Designing a minibinder for Enterocin A immunity protein

The target is the Enterocin A immunity protein of Streptococcus parauberis.

Target sequence: MEKARQDIYKQITLAFNNPDTRNNSQLSSYLLAASNELIKNKNPILVAQQLNYQVDHYLALNDLQLPDSFVALKKLLSRFSD

Starting binder: NEEEEEGGMTRRERIIRILERIIELNEIKIDSLEAIIVAKEEIEEIEEELEEEEEEEEELEEKLEFLKMALITAKSALHVIGMELKKLQ

Structure prediction before any mutation:
């Protein structure tokens, strides 16, 4: 549990530091909301599932384009869905 | 993106989306400030617990490290949100 939380937060931080993400306010908002839940000690697997859903929603609205910084994050989120 | 005589309606929809985004960003900002308060309180509690006890608890130290990293990131994210709010003016 604590390792999963740290791994998810690390990837959120990496994605957030990428300029492609910071120029995308919708994705930045999803990352920040997930970060807030992790800080509030919410279940990191549930946080990952929600963030994954939000990213999928973004993809549906934006021609399936995802910044490179989110590729690693989304791969990690899929691991925790199992 | 096509310009029509109904550009006012398209522009009106754009304004509404901007206002909704401003509201959303402010809600996230408030939530982040609450998370920062929670993290600071938990950091203080863990540091006091580690200082007073002889027990070496790896889980507490890992949680402490996580909270410290999360606090730094949350503060950076708040700055980004502030900049985005300025752009929406």
């Amino acid at each position: 549990m604590e390792k999963a939380r740290q791994d998810i937060y690390k990837q959120i931080t990496l994605a957030f530091n990428n300029p492609d993400t910071r120029n995308n306010s919708q994705l930045s908002s999803y990352l920040l909301a997930a970060s807030n839940e992790l800080i509030k000690n919410k279940n990191p697997i549930l946080v990952a599932q929600q963030l994954n859903y939000q990213v999928d929603h973004y993809l549906a609205l934006n021609d399936l384009q995802l910044p490179d910084s989110f590729v690693a994050l989304k791969k990690l989120l899929s691991r925790f869905s199992d | 993106n096509e310009e029509e005589e109904e550009g006012g309606m398209t522009r009106r929809e754009r304004i509404i989306r901007i206002l909704e985004r401003i509201i959303e960003l402010n809600e996230i900002k408030i939530d982040s400030l609450e998370a920062i308060i929670v993290a600071k309180e938990e950091i203080e509690e863990i540091e006091e617990e580690l200082e007073e006890e002889e027990e070496e608890e790896e889980e507490l130290e890992e949680k402490l490290e996580f909270l410290k990293m999360a606090l730094i990131t949350a503060k950076s994210a708040l700055h980004v949100i502030g900049m985005e709010l300025k752009k929406l003016q």

All structures and binding outcomes here are computed predictions, not laboratory measurements.

1. Is the swap I28N predicted to hold the target more firmly than the incumbent, the best design so far? No, less firmly. In the starting binder, I28 on the first helix rests against target S29. With asparagine there, the model cannot place the binder with confidence. Asparagine is similar in size but polar, so the likely loss is a nonpolar surface that helps seat the helix.

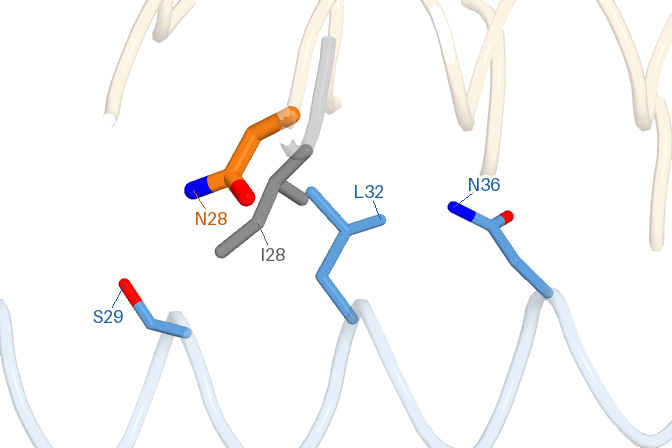
The I28N swap near target S29, L32 and N36, with the old side chain in gray, the new one in orange and target residues in blue. Throughout, dashed lines are the polar contacts of just the one model drawn; the text counts only contacts that most of the models share.

2. Should K63D be considered a downgrade from the incumbent? Yes, a predicted downgrade. Binder K63, on the second helix, has no lasting contact with the target, and the aspartate variant has no reliable docked position, so contacts do not explain the result. The swap reverses a charge and brings in a residue less suited to helices, either of which might matter.

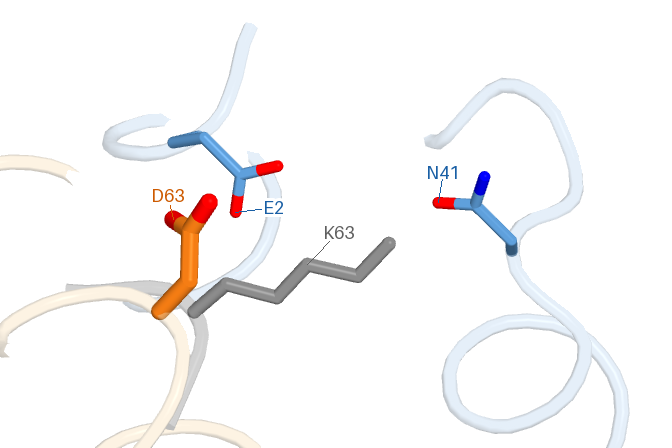
K63D laid onto the earlier design's pose, with target E2 and N41.

3. Does K63Y reduce predicted binding to the target? Yes, it reduces it, and the binder's placement is again uncertain. Tyrosine is neutral and aromatic, so an added negative charge cannot account for both results at this position. Both swaps remove the lysine, which may contribute through longer-range electrostatics or by supporting its own helix. K63 stays.

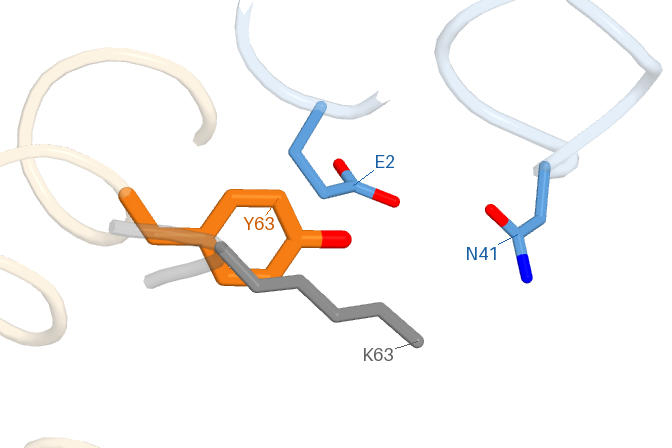
K63Y, shown with target E2 and N41.

4. Does A35N make the modelled association less stable? Yes, it becomes less stable. Binder A35, on the first helix, tucks its methyl group against target N36 and I39, whereas the variant yields no trustworthy complex. A larger, polar side chain probably fits poorly where the helices come this close, especially beside the nonpolar I39.

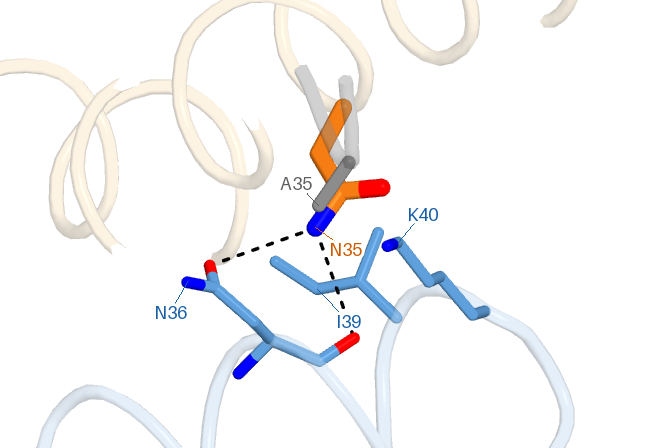
A35N beside target N36, I39 and K40.

5. Does V38I leave the target more firmly bound in the prediction? No, about as firmly. Binder V38, farther along the first helix, only grazes target I39, and isoleucine brushes I39 and K40 just as lightly. This edge of the interface seems to have room for an extra carbon but little to offer it. The incumbent keeps its valine.

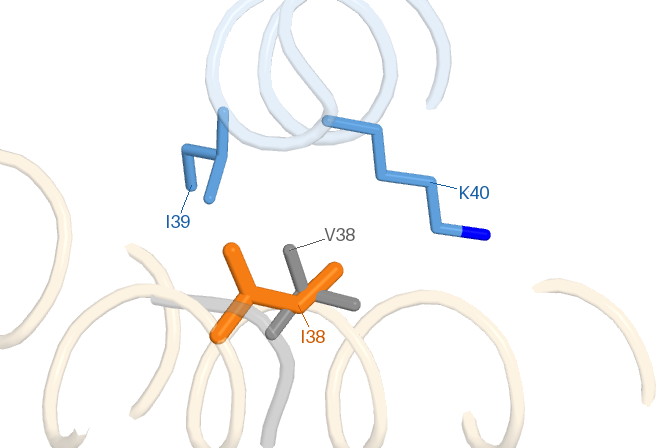
V38I next to target I39 and K40.

6. Is the A77K variant a downgrade from the incumbent? No, it is a large predicted upgrade. Binder A77, on the second helix, reaches only target L32. Lysine keeps that contact, extends along target T13 and F16, and hydrogen bonds to Y9 and T13. Nearby, binder M69 settles against target Y9, while binder T73 gains a hydrogen bond to Y9 and packing against T13. Lysine appears to suit this mixed surface because its hydrocarbon stem covers nonpolar groups while its amino tip reaches hydroxyls. A77K is carried forward.

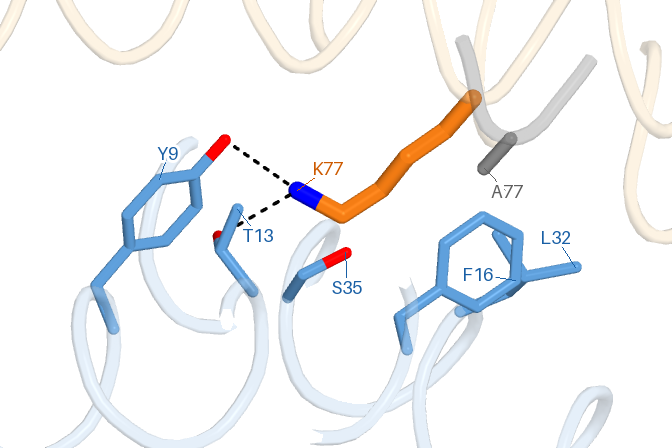
A77K among target Y9, T13, F16, L32 and S35.

7. Is A35G expected to reduce binding? Yes, it reduces it sharply. Without the methyl group, snug packing against target N36 and I39 gives way to faint contact with I39 and K40. Binder F66 picks up target I39 and binder T73 packs against Y9, but binder M69 leaves Y9 and binder E24 loses a hydrogen bond to target Q26. Glycine probably leaves a gap and loosens the helix. Together with the asparagine result, this suggests a closely sized site.

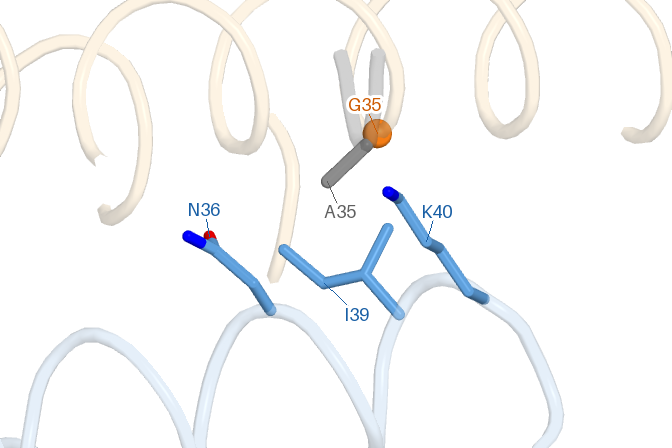
A35G with target N36, I39 and K40.

8. Does K77S make the predicted association less stable? Yes, far less stable. Serine retains contact with target L32 but gives up the lysine's hydrogen bonds to Y9 and T13 and its packing against T13 and F16. Elsewhere, binder E24 and D31 lose hydrogen bonds and F66 slips off target Q6. New bonds from binder E42 to target N41 and binder E84 to target S25 do not compensate. Like alanine, serine seems too short to span this site, even though it can hydrogen bond.

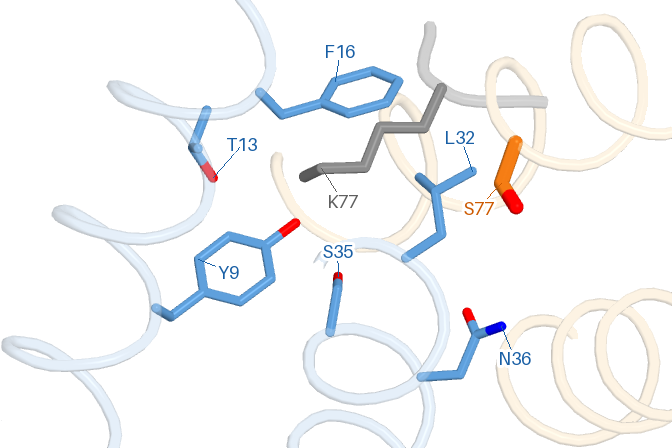
K77S among target Y9, T13, F16, L32, S35 and N36.

9. Would S32I give a firmer hold on the target than the incumbent has? No, the predicted hold is much weaker. Binder S32, on the first helix, hydrogen bonds to target N36. Isoleucine has no hydroxyl with which to do so, and its bulk may crowd the neighboring helix of the target. The variant's position is too uncertain to separate these effects.

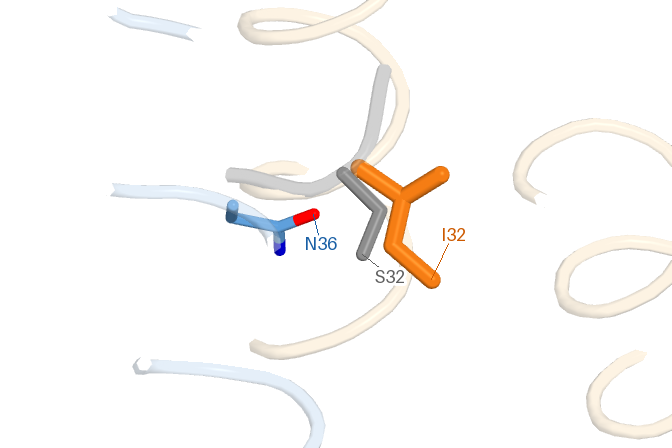
S32I facing target N36.

10. Should D31V count as a downgrade? Yes, a large one in the prediction. Binder D31, on the first helix, lies against target N36, hydrogen bonds to it and forms a salt bridge with target K40. It also sits near the like-charged target E37. Valine would remove that possible repulsion, but it can make neither polar interaction, and no dependable complex emerges. The aspartate's attractions appear to outweigh its awkward neighbor.

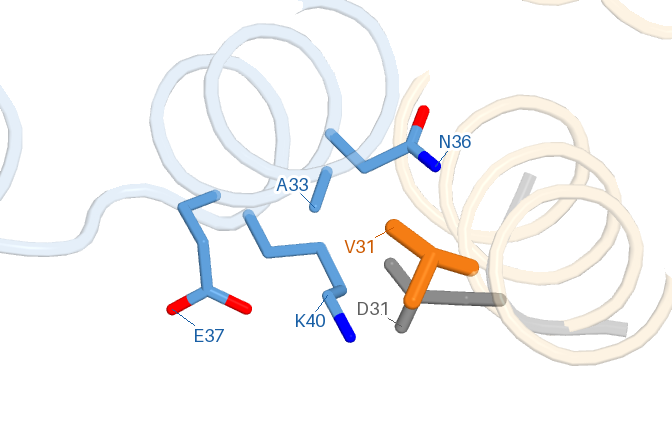
D31V laid onto the earlier design's pose, with target A33, N36, E37 and K40.

11. Does S32L reduce computed binding? Yes, greatly. Leucine packs against target N36 where serine makes a hydrogen bond. The surroundings shift as well: binder A35 loses N36, binder R21 loses its bond to the backbone of target S25, and binder E24 moves from target Q26 to S29. Binder F66 and K77 gain contacts with target I39 and S35, respectively, without rescuing the design. Both isoleucine and leucine fare badly, which suggests that this position needs a small polar group.

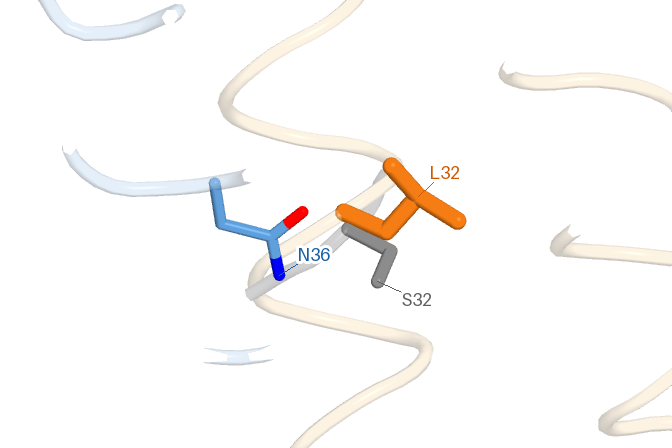
S32L facing target N36.

12. Does E24R make the association less stable in the model? Yes, much less stable. Binder E24, on the first helix, hydrogen bonds to target Q26, while the arginine variant cannot be docked with any certainty. The swap replaces a hydrogen bond acceptor with a longer donor and puts a positive charge a turn away from binder R21. Either could be harmful, but the cause remains unresolved.

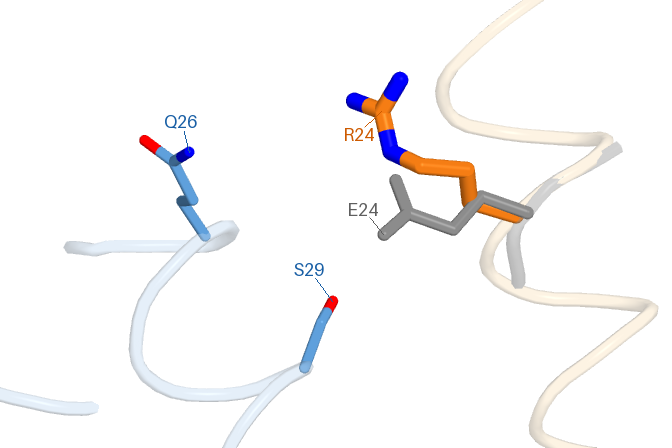
E24R near target Q26 and S29.

13. Is M69F predicted to leave the target more firmly bound than the incumbent does? Yes, more firmly. Binder M69, on the second helix, lies against target Y9, and phenylalanine covers both Y9 and K10. A broad, rigid ring plausibly fits the tyrosine and the lysine's hydrocarbon stem better than flexible methionine does. Binder E42 also gains a hydrogen bond to target N41. Binder E24 loses its bond to target Q26, so that particular bond seems dispensable. M69F joins A77K in the incumbent.

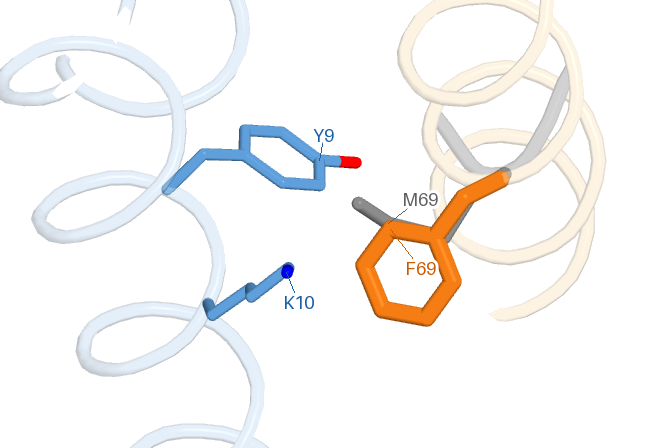
M69F against target Y9 and K10.

14. Is E42K a downgrade from the incumbent? No, it is predicted to be essentially a lateral move. Binder E42, on the first helix, hydrogen bonds to N41 in a target loop, and lysine bonds to the backbone of target I39 instead. Binder E24 regains target Q26, while binder F69 loses target K10. This peripheral position apparently accepts either charge, with one polar contact standing in for another. E42 is retained.

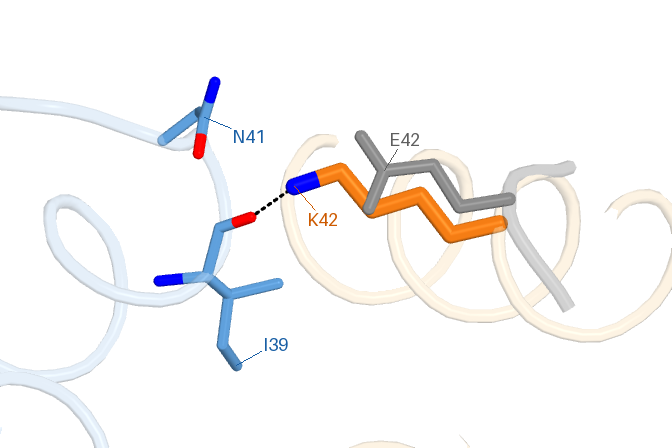
E42K near target I39 and N41.

15. Does F66L reduce predicted binding? Yes, by a wide margin. Binder F66, on the second helix, spreads its ring across target R5, Q6 and Y9. With leucine, the model finds no convincing arrangement of the two proteins. Leucine is also hydrophobic, so the requirement is probably more specific: a large, flat surface that can lie over these side chains together.

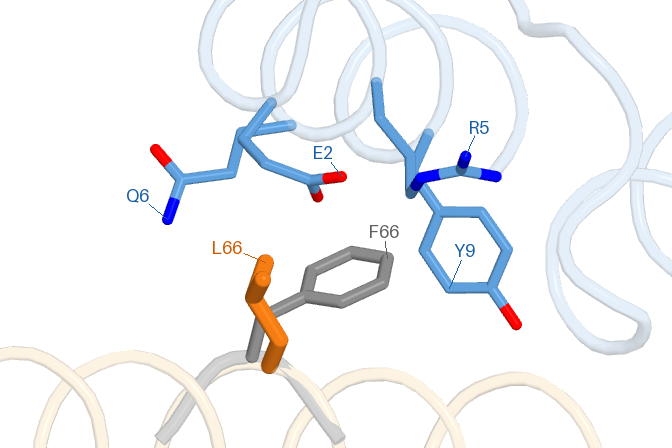
F66L with target E2, R5, Q6 and Y9.

16. Is T73R expected to make the association less stable? Yes, far less stable. Binder T73 sits between F69 and K77 on the second helix, hydrogen bonding to target Y9 and nestling against Y9 and T13. The arginine variant has no well-defined bound position. There is probably too little room for so long a side chain, so the benefit of lengthening residue 77 does not transfer to the preceding turn.

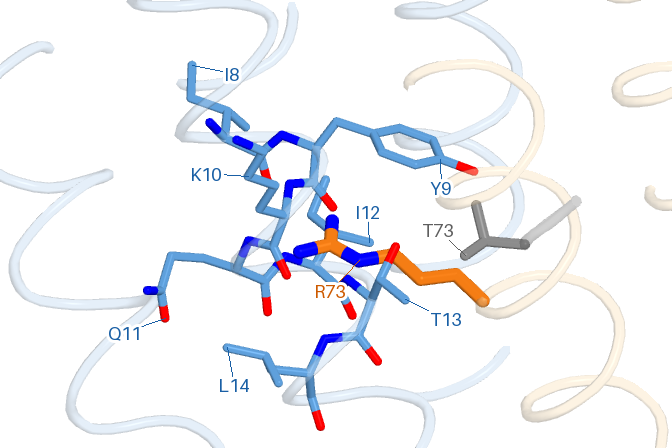
T73R laid onto the earlier design's pose, with target residues I8 through L14, including Y9 and T13.

17. Does A35V give a firmer modelled hold than the incumbent's? No, a less firm one. Valine contacts the same target residues as alanine does in the incumbent: N36, I39 and K40. Around it, however, binder E34 loses its salt bridge to K40, binder V38 loses its packing on K40, and binder F66 leaves target R5. New contacts from F66 to target I39 and binder E84 to target S25 do not make up the difference. The branched side chain may nudge the helices out of their best fit, and alanine stays.

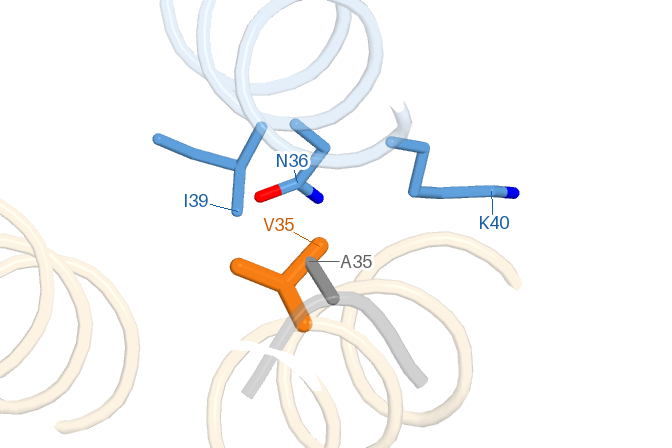
A35V beside target N36, I39 and K40.

The best design overall carries A77K and M69F, and its predicted binding is far better than that of the starting binder, with a confidently modelled interface.

Final binder: NEEEEEGGMTRRERIIRILERIIELNEIKIDSLEAIIVAKEEIEEIEEELEEEEEEEEELEEKLEFLKFALITAKSKLHVIGMELKKLQ

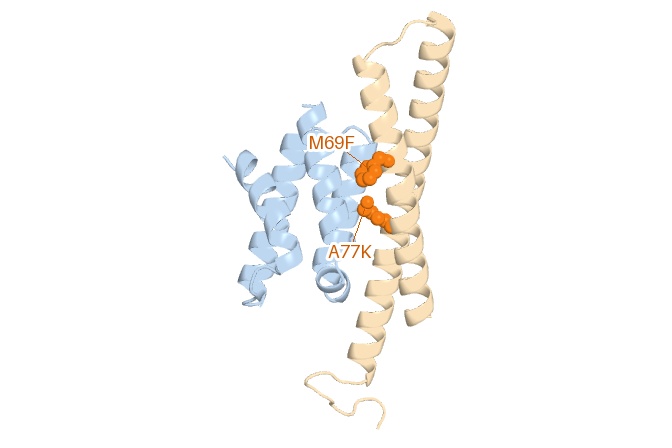
The final complex, with the target in pale blue, the binder in pale orange and the side chains that differ from the start as orange spheres.

The predictions favor a binder whose second helix covers the target surface around Y9, T13 and F16. They prefer aromatic rings at binder positions 66 and 69, lying over target R5, Q6, Y9 and K10, and a compact threonine at 73. Position 77 benefits most from a long side chain with a polar tip, with lysine packing against target T13, F16 and L32 and bonding to Y9 and T13. Binder A70, V80 and I81 add packing, though no trial tests them.

On the first helix, the predictions favor nonpolar I28 against target S29 and L32, small polar S32 toward target N36, and acidic D31 bridging target N36 and K40. At 35, alanine outperforms smaller glycine and larger valine and asparagine. Glutamate is preferred to arginine at 24, and binder K63 is worth keeping, although neither preference is fully explained by contacts. Binder positions 38 and 42 tolerate the swaps tried.

The changes to avoid, by these predictions, are added bulk at binder positions 32, 35 and 73, removal of the side chain at 35, a short residue at 77, and loss of the ring at 66, the nonpolar surface at 28 or the carboxylate at 31.